# Antibody Fv variants against a molybdopterin synthase sulfur carrier subunit

The target is the sulfur carrier subunit of molybdopterin synthase from Flavobacteriaceae, possibly a single domain of it. The site combines a largely hydrophobic patch of strands and loops with the C-terminal tail, which ends in two glycines.

Target sequence: MEGLTVKAFGMIAEKLPEQEFKFPKKENTEELLASLYNEYPNLKDLDFSLAVNQQLIQQNTPLEGDEEIALLPPFSGG

Starting Fv: VH: EVQLVQSGAEVKKPGASVKVSCKASGYTFTDYGMHWVRQAPGQGLEWIGGILTQYGITKYRQKFQGRVTMTADTSTSTVYMELSSLRSEDTAVYYCARQEFDEEDLYPNGGLDVWGQGTLVTVSS VL: DVQVTQSPSSLSASVGDRVTITCRSSQSLVDDDGNTYLSWYLHKPGKAPQLLIYEVSNRASGVPDRFSGSGSGTDFTLTISSLQPEDFATYYCMQDDSAPYTFGQGTKVEIK

A model of the two together, with the target as the first chain:
Amino acid sequence: MEGLTVKAFGMIAEKLPEQEFKFPKKENTEELLASLYNEYPNLKDLDFSLAVNQQLIQQNTPLEGDEEIALLPPFSGG
Amino acid sequence: EVQLVQSGAEVKKPGASVKVSCKASGYTFTDYGMHWVRQAPGQGLEWIGGILTQYGITKYRQKFQGRVTMTADTSTSTVYMELSSLRSEDTAVYYCARQEFDEEDLYPNGGLDVWGQGTLVTVSS
Amino acid sequence: DVQVTQSPSSLSASVGDRVTITCRSSQSLVDDDGNTYLSWYLHKPGKAPQLLIYEVSNRASGVPDRFSGSGSGTDFTLTISSLQPEDFATYYCMQDDSAPYTFGQGTKVEIK
Repeated sequence: MEGLTVKAFGMIAEKLPEQEFKFPKKENTEELLASLYNEYPNLKDLDFSLAVNQQLIQQNTPLEGDEEIALLPPFSGG
Repeated sequence: EVQLVQSGAEVKKPGASVKVSCKASGYTFTDYGMHWVRQAPGQGLEWIGGILTQYGITKYRQKFQGRVTMTADTSTSTVYMELSSLRSEDTAVYYCARQEFDEEDLYPNGGLDVWGQGTLVTVSS
Repeated sequence: DVQVTQSPSSLSASVGDRVTITCRSSQSLVDDDGNTYLSWYLHKPGKAPQLLIYEVSNRASGVPDRFSGSGSGTDFTLTISSLQPEDFATYYCMQDDSAPYTFGQGTKVEIK
């Protein structure tokens, strides 16, 4: 109910202590991203996309606070 | 039966655009990425780009960047490739082909195992 | 971009012959986990390409045992142990270790 569920994929997950974790709610995806960078500085070196409830976002998006967040690697080979 | 069925042949003039569809059936659409590969007359196979259908993540070969757009419609299990600013050199048979991607890490898992029948696109004055 | 180069560009063979086609990549196709991303395809005019081998040596479903793949790092081989009439086609290797995915130029296997 409270907080976001964050799941990382591929090499992004390798840079985090857990592949799936809870994260404090934020008002929008820009605030979420800034907070993730503060908590996990290694993410700043990675190229990734953000999905909210399985929808890839292209711009700052409001959050209600209980969404599923995916950190997705770019399309690449193996 | 797993199938990829592509839209029919197209004849276009230089400068136009073409949109080719690839309808998938017989499998879970979002478990696979879709690739587009073409073969011009007398030439080998050329990868154009691919799309991860669940999230719409795309990658294009640099020579097509800015001219190609790939989209996926999960409600109809259909991928589209649109190629703009057509030139005679774009005359080719265009294939879609699927590739399994691992659900947890989104890495390829296998080869291009199922192909569409091909769509001839002819660009002539 | 990773280039893959096939040899020979064409060959003539008889039914029953052993056929070997090589593919060399401009860099190693091994990922961080040790998986190697090289596949082989068969293509006949008027037909869609057909996957034969993925990840160097794994036969795709329905592909006969006479097709085998081997190799490591940058050097790869497709072998057809006893060529059959239906095997006269053009063969392509492909790397999918990194995008853009790249095909070899093709090897045309013709009847002698």

Numbering is sequential along each chain and follows no antibody convention. Structures and binding changes are computed rather than measured, and reflect how a prediction model builds and scores each interface. Each variant is made from, and compared with, the best design so far, called the template.

## 1. Light Y101V

Light Y101V, in CDR-L3, ranks lower than the starting template. The tyrosine lies against target Gly77, whereas the valine variant cannot be placed reliably on the target. A broad ring may cover the exposed glycine backbone better than a short, branched side chain.

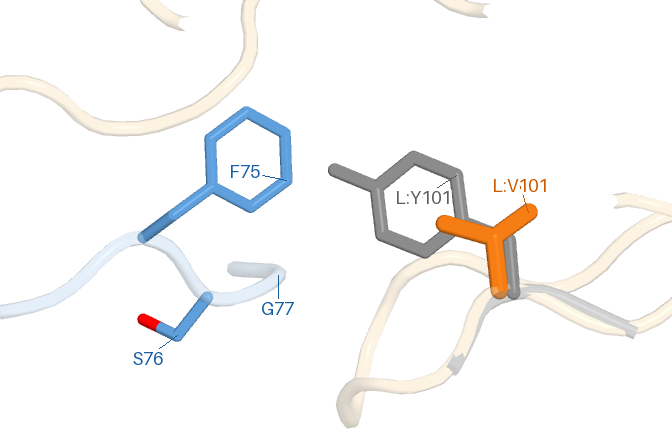
Light Y101V is overlaid on the template's pose near target Phe75, Ser76 and Gly77, with the old side chain gray, the new one orange and target residues blue. Dashes in these pictures mark polar contacts in a single prediction; the description keeps to bonds found in a majority of the models.

## 2. Heavy Y55R / light Y37E

Predicted affinity decreases sharply with heavy Y55R / light Y37E. In the template, heavy Tyr55 in CDR-H2 rests on target Ala51, Gln54 and Leu72, and light Tyr37 in CDR-L1 meets target Gly78. The variant has no dependable binding geometry. Charged groups probably suit these mostly nonpolar contacts poorly, although the two effects cannot be separated.

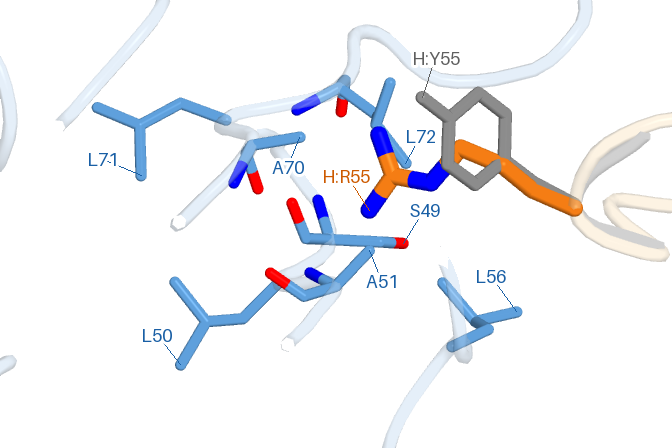
Heavy Y55R is superimposed on the template's pose beside target Ala51, Leu56, Ala70 and Leu72.

## 3. Heavy I57Q

Heavy I57Q, in CDR-H2, is predicted to improve binding and becomes the template. Isoleucine sits against target Leu56, Leu72 and Phe75, which glutamine only grazes, while heavy Tyr55 gains contact with target Phe9. The benefit may come from the loop settling differently, since the looser local packing does not explain it.

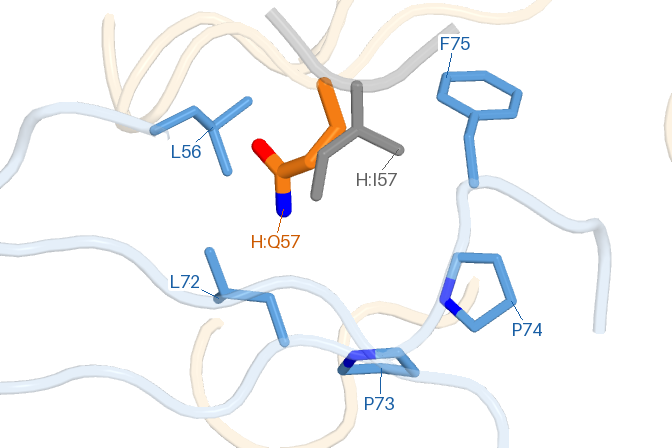
Heavy I57Q is shown with target Leu56, Leu72, Pro73 and Phe75.

## 4. Heavy F101Y / light Y37L

Heavy F101Y / light Y37L scores about level with the template and is not retained. Heavy Phe101 in CDR-H3 brushes target Phe75 and Ser76, and light Tyr37 contacts target Gly78, but neither replacement keeps a stable contact. Heavy Pro108 and light Asp31 also lose their packing on the terminal glycines. New contacts from heavy His35 to target Phe75 and heavy Glu104 to target Gln19 may compensate.

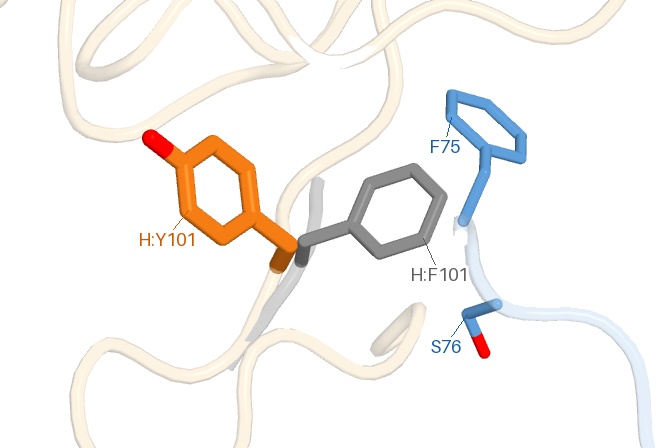
Heavy F101Y appears beside target Phe75 and Ser76.

## 5. Heavy D105N / light D96S

Heavy D105N / light D96S is inferior by the score, so the template stands. Heavy Asn105 in CDR-H3 fits more closely against target Gly10 than the aspartate does. In CDR-L3, light Ser96 loses the main-chain hydrogen bond to target Gly78 and only skims the tail. Either mutation could be responsible, and each removes a negative charge.

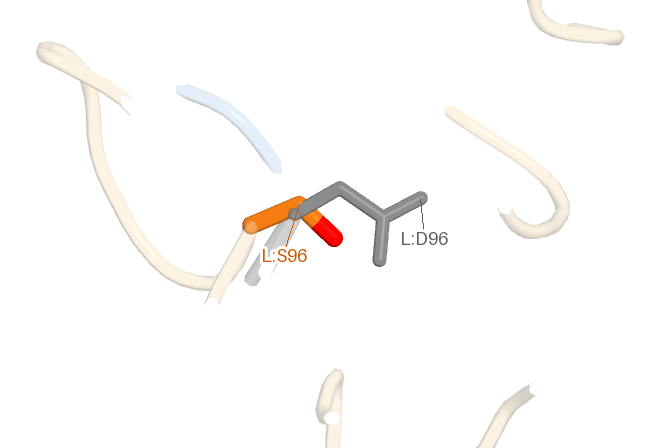
Light D96S is shown with no target residue near enough to draw.

## 6. Heavy G50M / light D97S

Heavy G50M / light D97S ranks far lower than the template. Heavy Gly50 in CDR-H2 lies at the edge of contact with target Phe75, and light Asp97 in CDR-L3 shares a backbone hydrogen bond with target Gly78. The variant's placement is uncertain, so crowding by methionine is only a possible explanation.

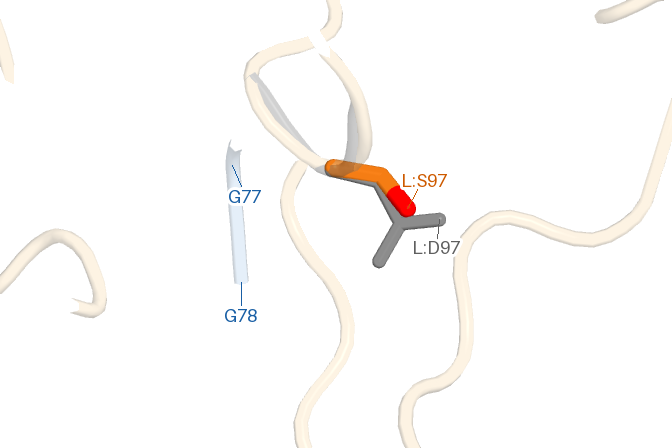
Light D97S is laid onto the template's pose next to target Gly77 and Gly78.

## 7. Heavy I51M/L106M

Predicted affinity is essentially unchanged by heavy I51M/L106M, and the template is kept. Heavy position 51 in CDR-H2 remains marginal to target Phe75. In CDR-H3, heavy Met106 preserves the leucine's contacts with target Phe9 and Pro73 and also reaches Leu72, suggesting that this patch accepts another hydrophobic side chain of similar size.

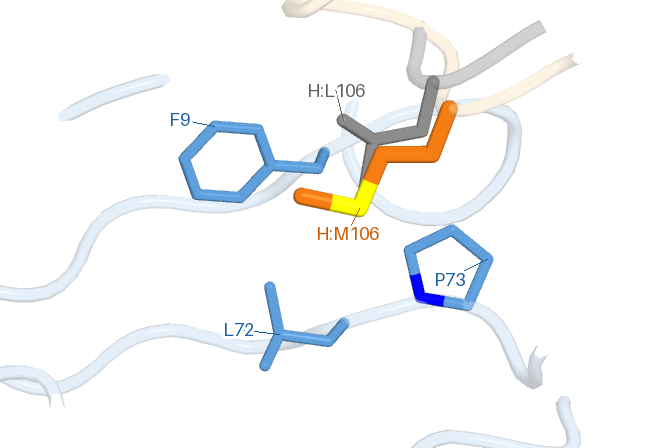
Heavy L106M is shown among target Phe9, Leu72 and Pro73.

## 8. Light Y37T/D97Y

Light Y37T/D97Y ranks alongside the template and is not carried forward. Light Thr37 gives up the contact with target Gly78, and light positions 96 and 97 both lose their backbone hydrogen bonds to it. A close hold on the target's last residue therefore seems dispensable here.

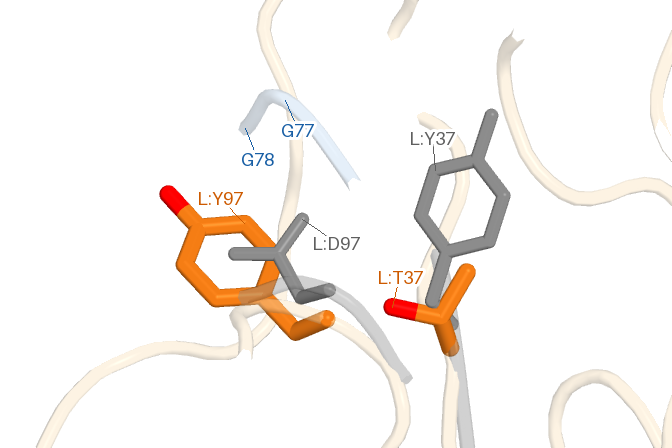
Light Y37T/D97Y is drawn with target Gly77 and Gly78.

## 9. Heavy E104K / light A99G

Heavy E104K / light A99G is predicted to impair binding. Heavy position 104 in CDR-H3 keeps its backbone hydrogen bond with target Gly10 despite the charge reversal. In CDR-L3, light Gly99 exchanges alanine's packing against target Phe75 and Ser76 for a backbone bond to that serine, while light Asp31 and Asp96 lose their interactions with target Gly78. Altered charge, lost packing or greater loop flexibility could each contribute.

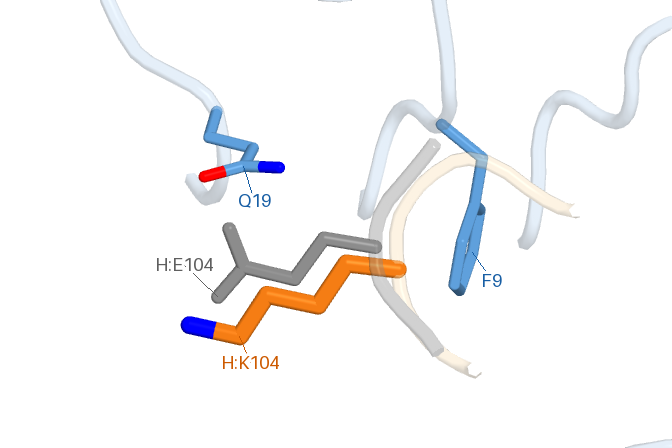
Heavy E104K appears near target Phe9 and Gln19.

## 10. Heavy L106G / light D97Y

Heavy L106G / light D97Y scores far below the template. Glycine cannot reproduce the leucine's packing against target Phe9 and Pro73, and heavy Tyr55 also loses target Phe9. Light Tyr97 again lacks the bond to target Gly78. Because light D97Y is tolerated in variant 8, the missing leucine is the likelier cause.

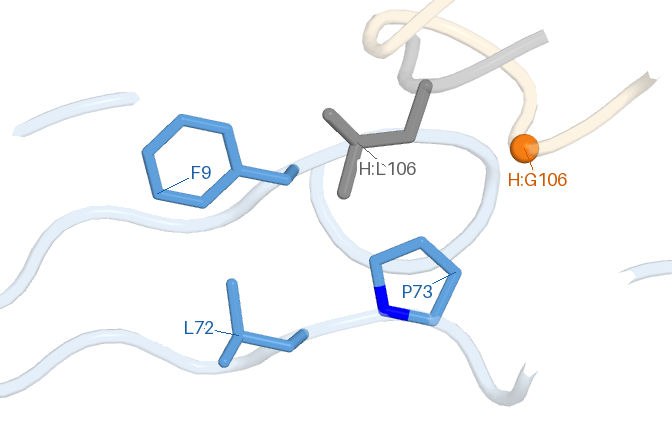
Heavy L106G is shown with target Phe9, Leu72 and Pro73.

## 11. Heavy I51L

Heavy I51L leaves predicted binding about the same and is not adopted. Both isomers make only glancing contact with target Phe75. Heavy Phe101 engages that ring more closely, without evident benefit.

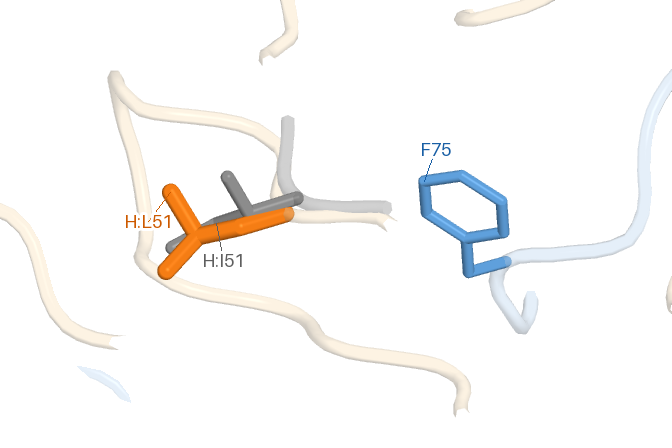
Heavy I51L is drawn beside target Phe75.

## 12. Heavy G50I/P108L

With heavy G50I/P108L, predicted affinity decreases. Both new side chains contact target Phe75, as does heavy Gln57, and heavy Lys59 hydrogen-bonds to its backbone. However, the contacts of heavy Pro108 in CDR-H3 with target Gly77 and Gly78 disappear. The extra packing may not repay the cost of replacing glycine and proline, both of which can shape loops.

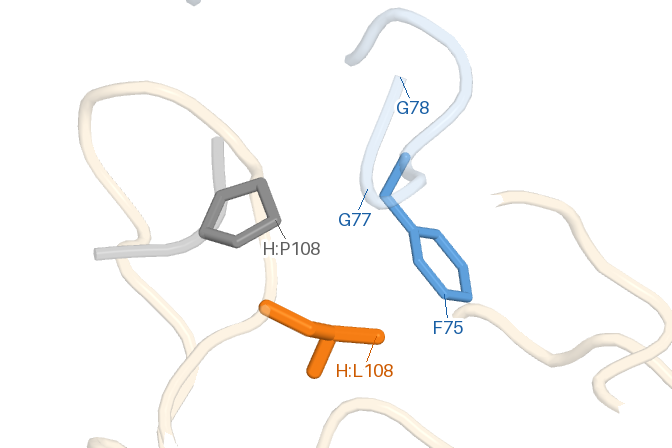
Heavy P108L appears with target Phe75, Gly77 and Gly78.

## 13. Heavy P108H

Heavy P108H is far inferior by the score. Proline spans target Gly77 and Gly78, whereas histidine contacts only the former and hydrogen-bonds to its backbone. Light Asp31 and Tyr37 lose target Gly78, and heavy Leu106 loses target Phe9. These wider losses suggest that proline helps organize CDR-H3.

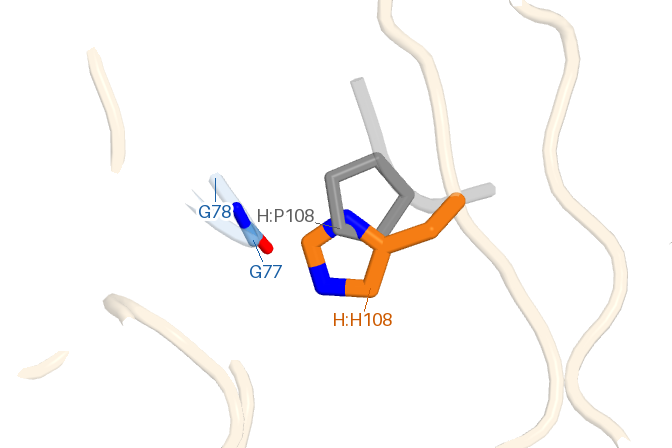
Heavy P108H is shown beside target Gly77 and Gly78.

## 14. Light D97Q

Light D97Q scores on a par with the template, which remains in place. The hydrogen bond to target Gly78 persists, as is reasonable for a bond between main-chain atoms. Light Asp31 loses contact with the same glycine at no apparent cost.

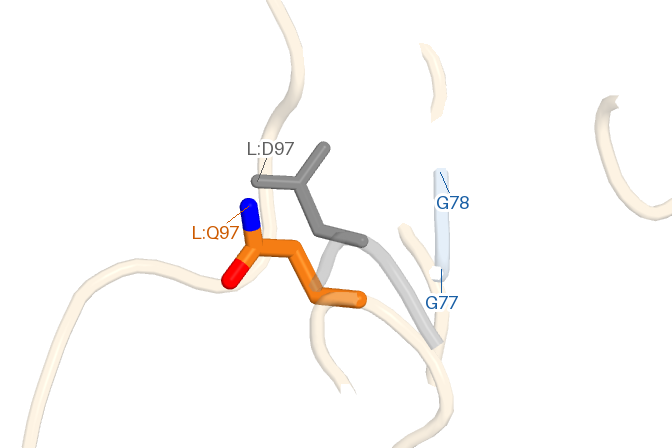
Light D97Q is drawn near target Gly77 and Gly78.

## 15. Heavy Y107R / light Y37F

Heavy Y107R / light Y37F ranks higher, and both mutations enter the template. Heavy position 107 in CDR-H3 remains in faint contact with target Gly77 and Gly78, light Phe37 still lies against target Gly78, and heavy Phe101 gains packing with target Phe75. These small shifts do not clearly explain the result. Arginine might complement the target's terminal carboxylate, but neither mutation is tested alone.

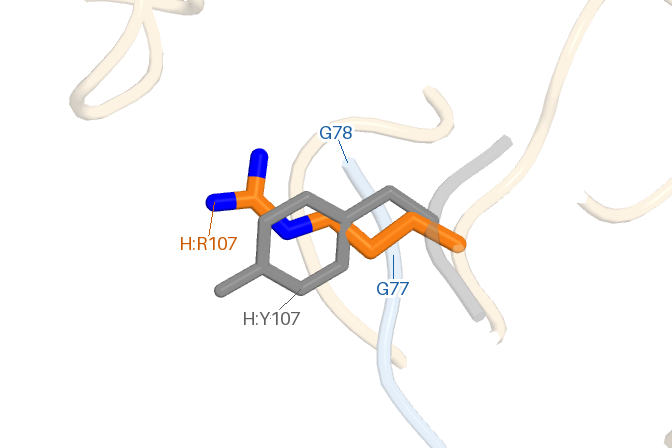
Heavy Y107R appears next to target Gly77 and Gly78.

## 16. Heavy Y55A / light F37W

Heavy Y55A / light F37W is predicted to impair binding severely. In the template, heavy Tyr55 covers target Phe9, Ala51, Gln54, Ala70 and Leu72, while light Phe37 meets target Gly78. No reliable pose emerges for the variant. As in variant 2, loss of heavy Tyr55 is a plausible cause, although the bulkier tryptophan may also interfere.

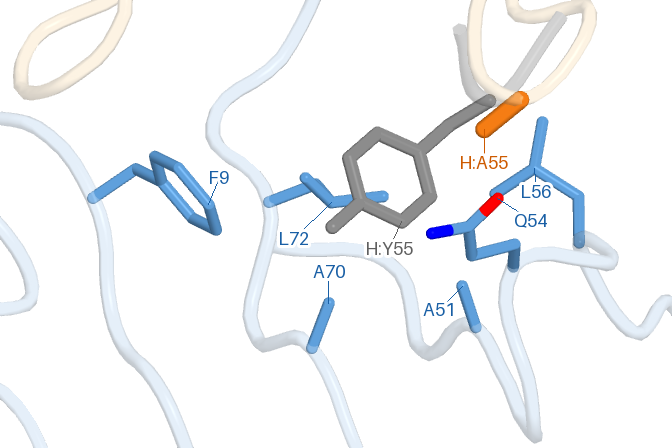
Heavy Y55A is overlaid on the template's pose among target Phe9, Ala51, Gln54, Ala70 and Leu72.

## 17. Heavy G33Y

Predicted affinity increases greatly with heavy G33Y, in CDR-H1, and the mutation is kept. Glycine makes no persistent contact, whereas tyrosine lies against target Phe75 and Ser76 and hydrogen-bonds to the serine's backbone. Heavy Gln57 now contacts target Phe75 and bonds to the backbone of target Pro73, and heavy Gln54 meets target Gln54. Meanwhile, heavy Leu52 and Phe101 release target Phe75, and heavy Tyr55 releases target Phe9. Tyrosine probably suits the tail because it offers both an aromatic surface and a partner for exposed main chain.

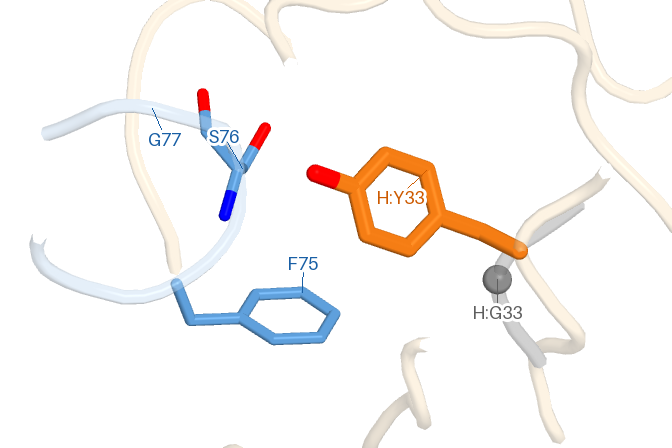
Heavy G33Y is shown with target Phe75, Ser76 and Gly77.

## Final design and target preferences

The best design carries heavy G33Y/I57Q/Y107R and light Y37F, and it ranks far higher than the start.

Final Fv: VH: EVQLVQSGAEVKKPGASVKVSCKASGYTFTDYYMHWVRQAPGQGLEWIGGILTQYGQTKYRQKFQGRVTMTADTSTSTVYMELSSLRSEDTAVYYCARQEFDEEDLRPNGGLDVWGQGTLVTVSS VL: DVQVTQSPSSLSASVGDRVTITCRSSQSLVDDDGNTFLSWYLHKPGKAPQLLIYEVSNRASGVPDRFSGSGSGTDFTLTISSLQPEDFATYYCMQDDSAPYTFGQGTKVEIK

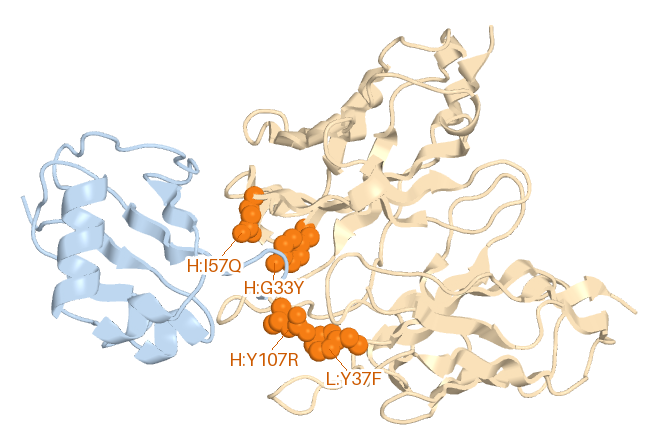
The final complex shows the target in pale blue and the binder in pale orange, with side chains that differ from the start as orange spheres.

The predictions favor a binder that surrounds target Phe75 while hydrogen-bonding to the neighboring tail. Heavy Tyr33, His35, Gln57 and Lys59 contact that phenylalanine. Heavy Gln57 bonds to target Pro73, and heavy Tyr33, heavy Arg107 and light Tyr101 bond to target Ser76. Single mutations support tyrosine at heavy 33 and light 101, and glutamine over isoleucine at heavy 57. Heavy Arg107 and light Phe37 are supported only as a pair.

On the hydrophobic patch, the predictions favor an aromatic ring at heavy 55 and leucine or methionine at heavy 106, although this evidence comes from paired mutations. They also favor keeping heavy Pro108 and, less certainly, heavy Gly50. Changes to avoid include truncating the hydrophobic anchors, placing charge at heavy 55 and adding bulk at heavy 50 or 108. Heavy 51 and light 97 appear more permissive, and several contacts with target Gly78 can be lost without a predicted penalty.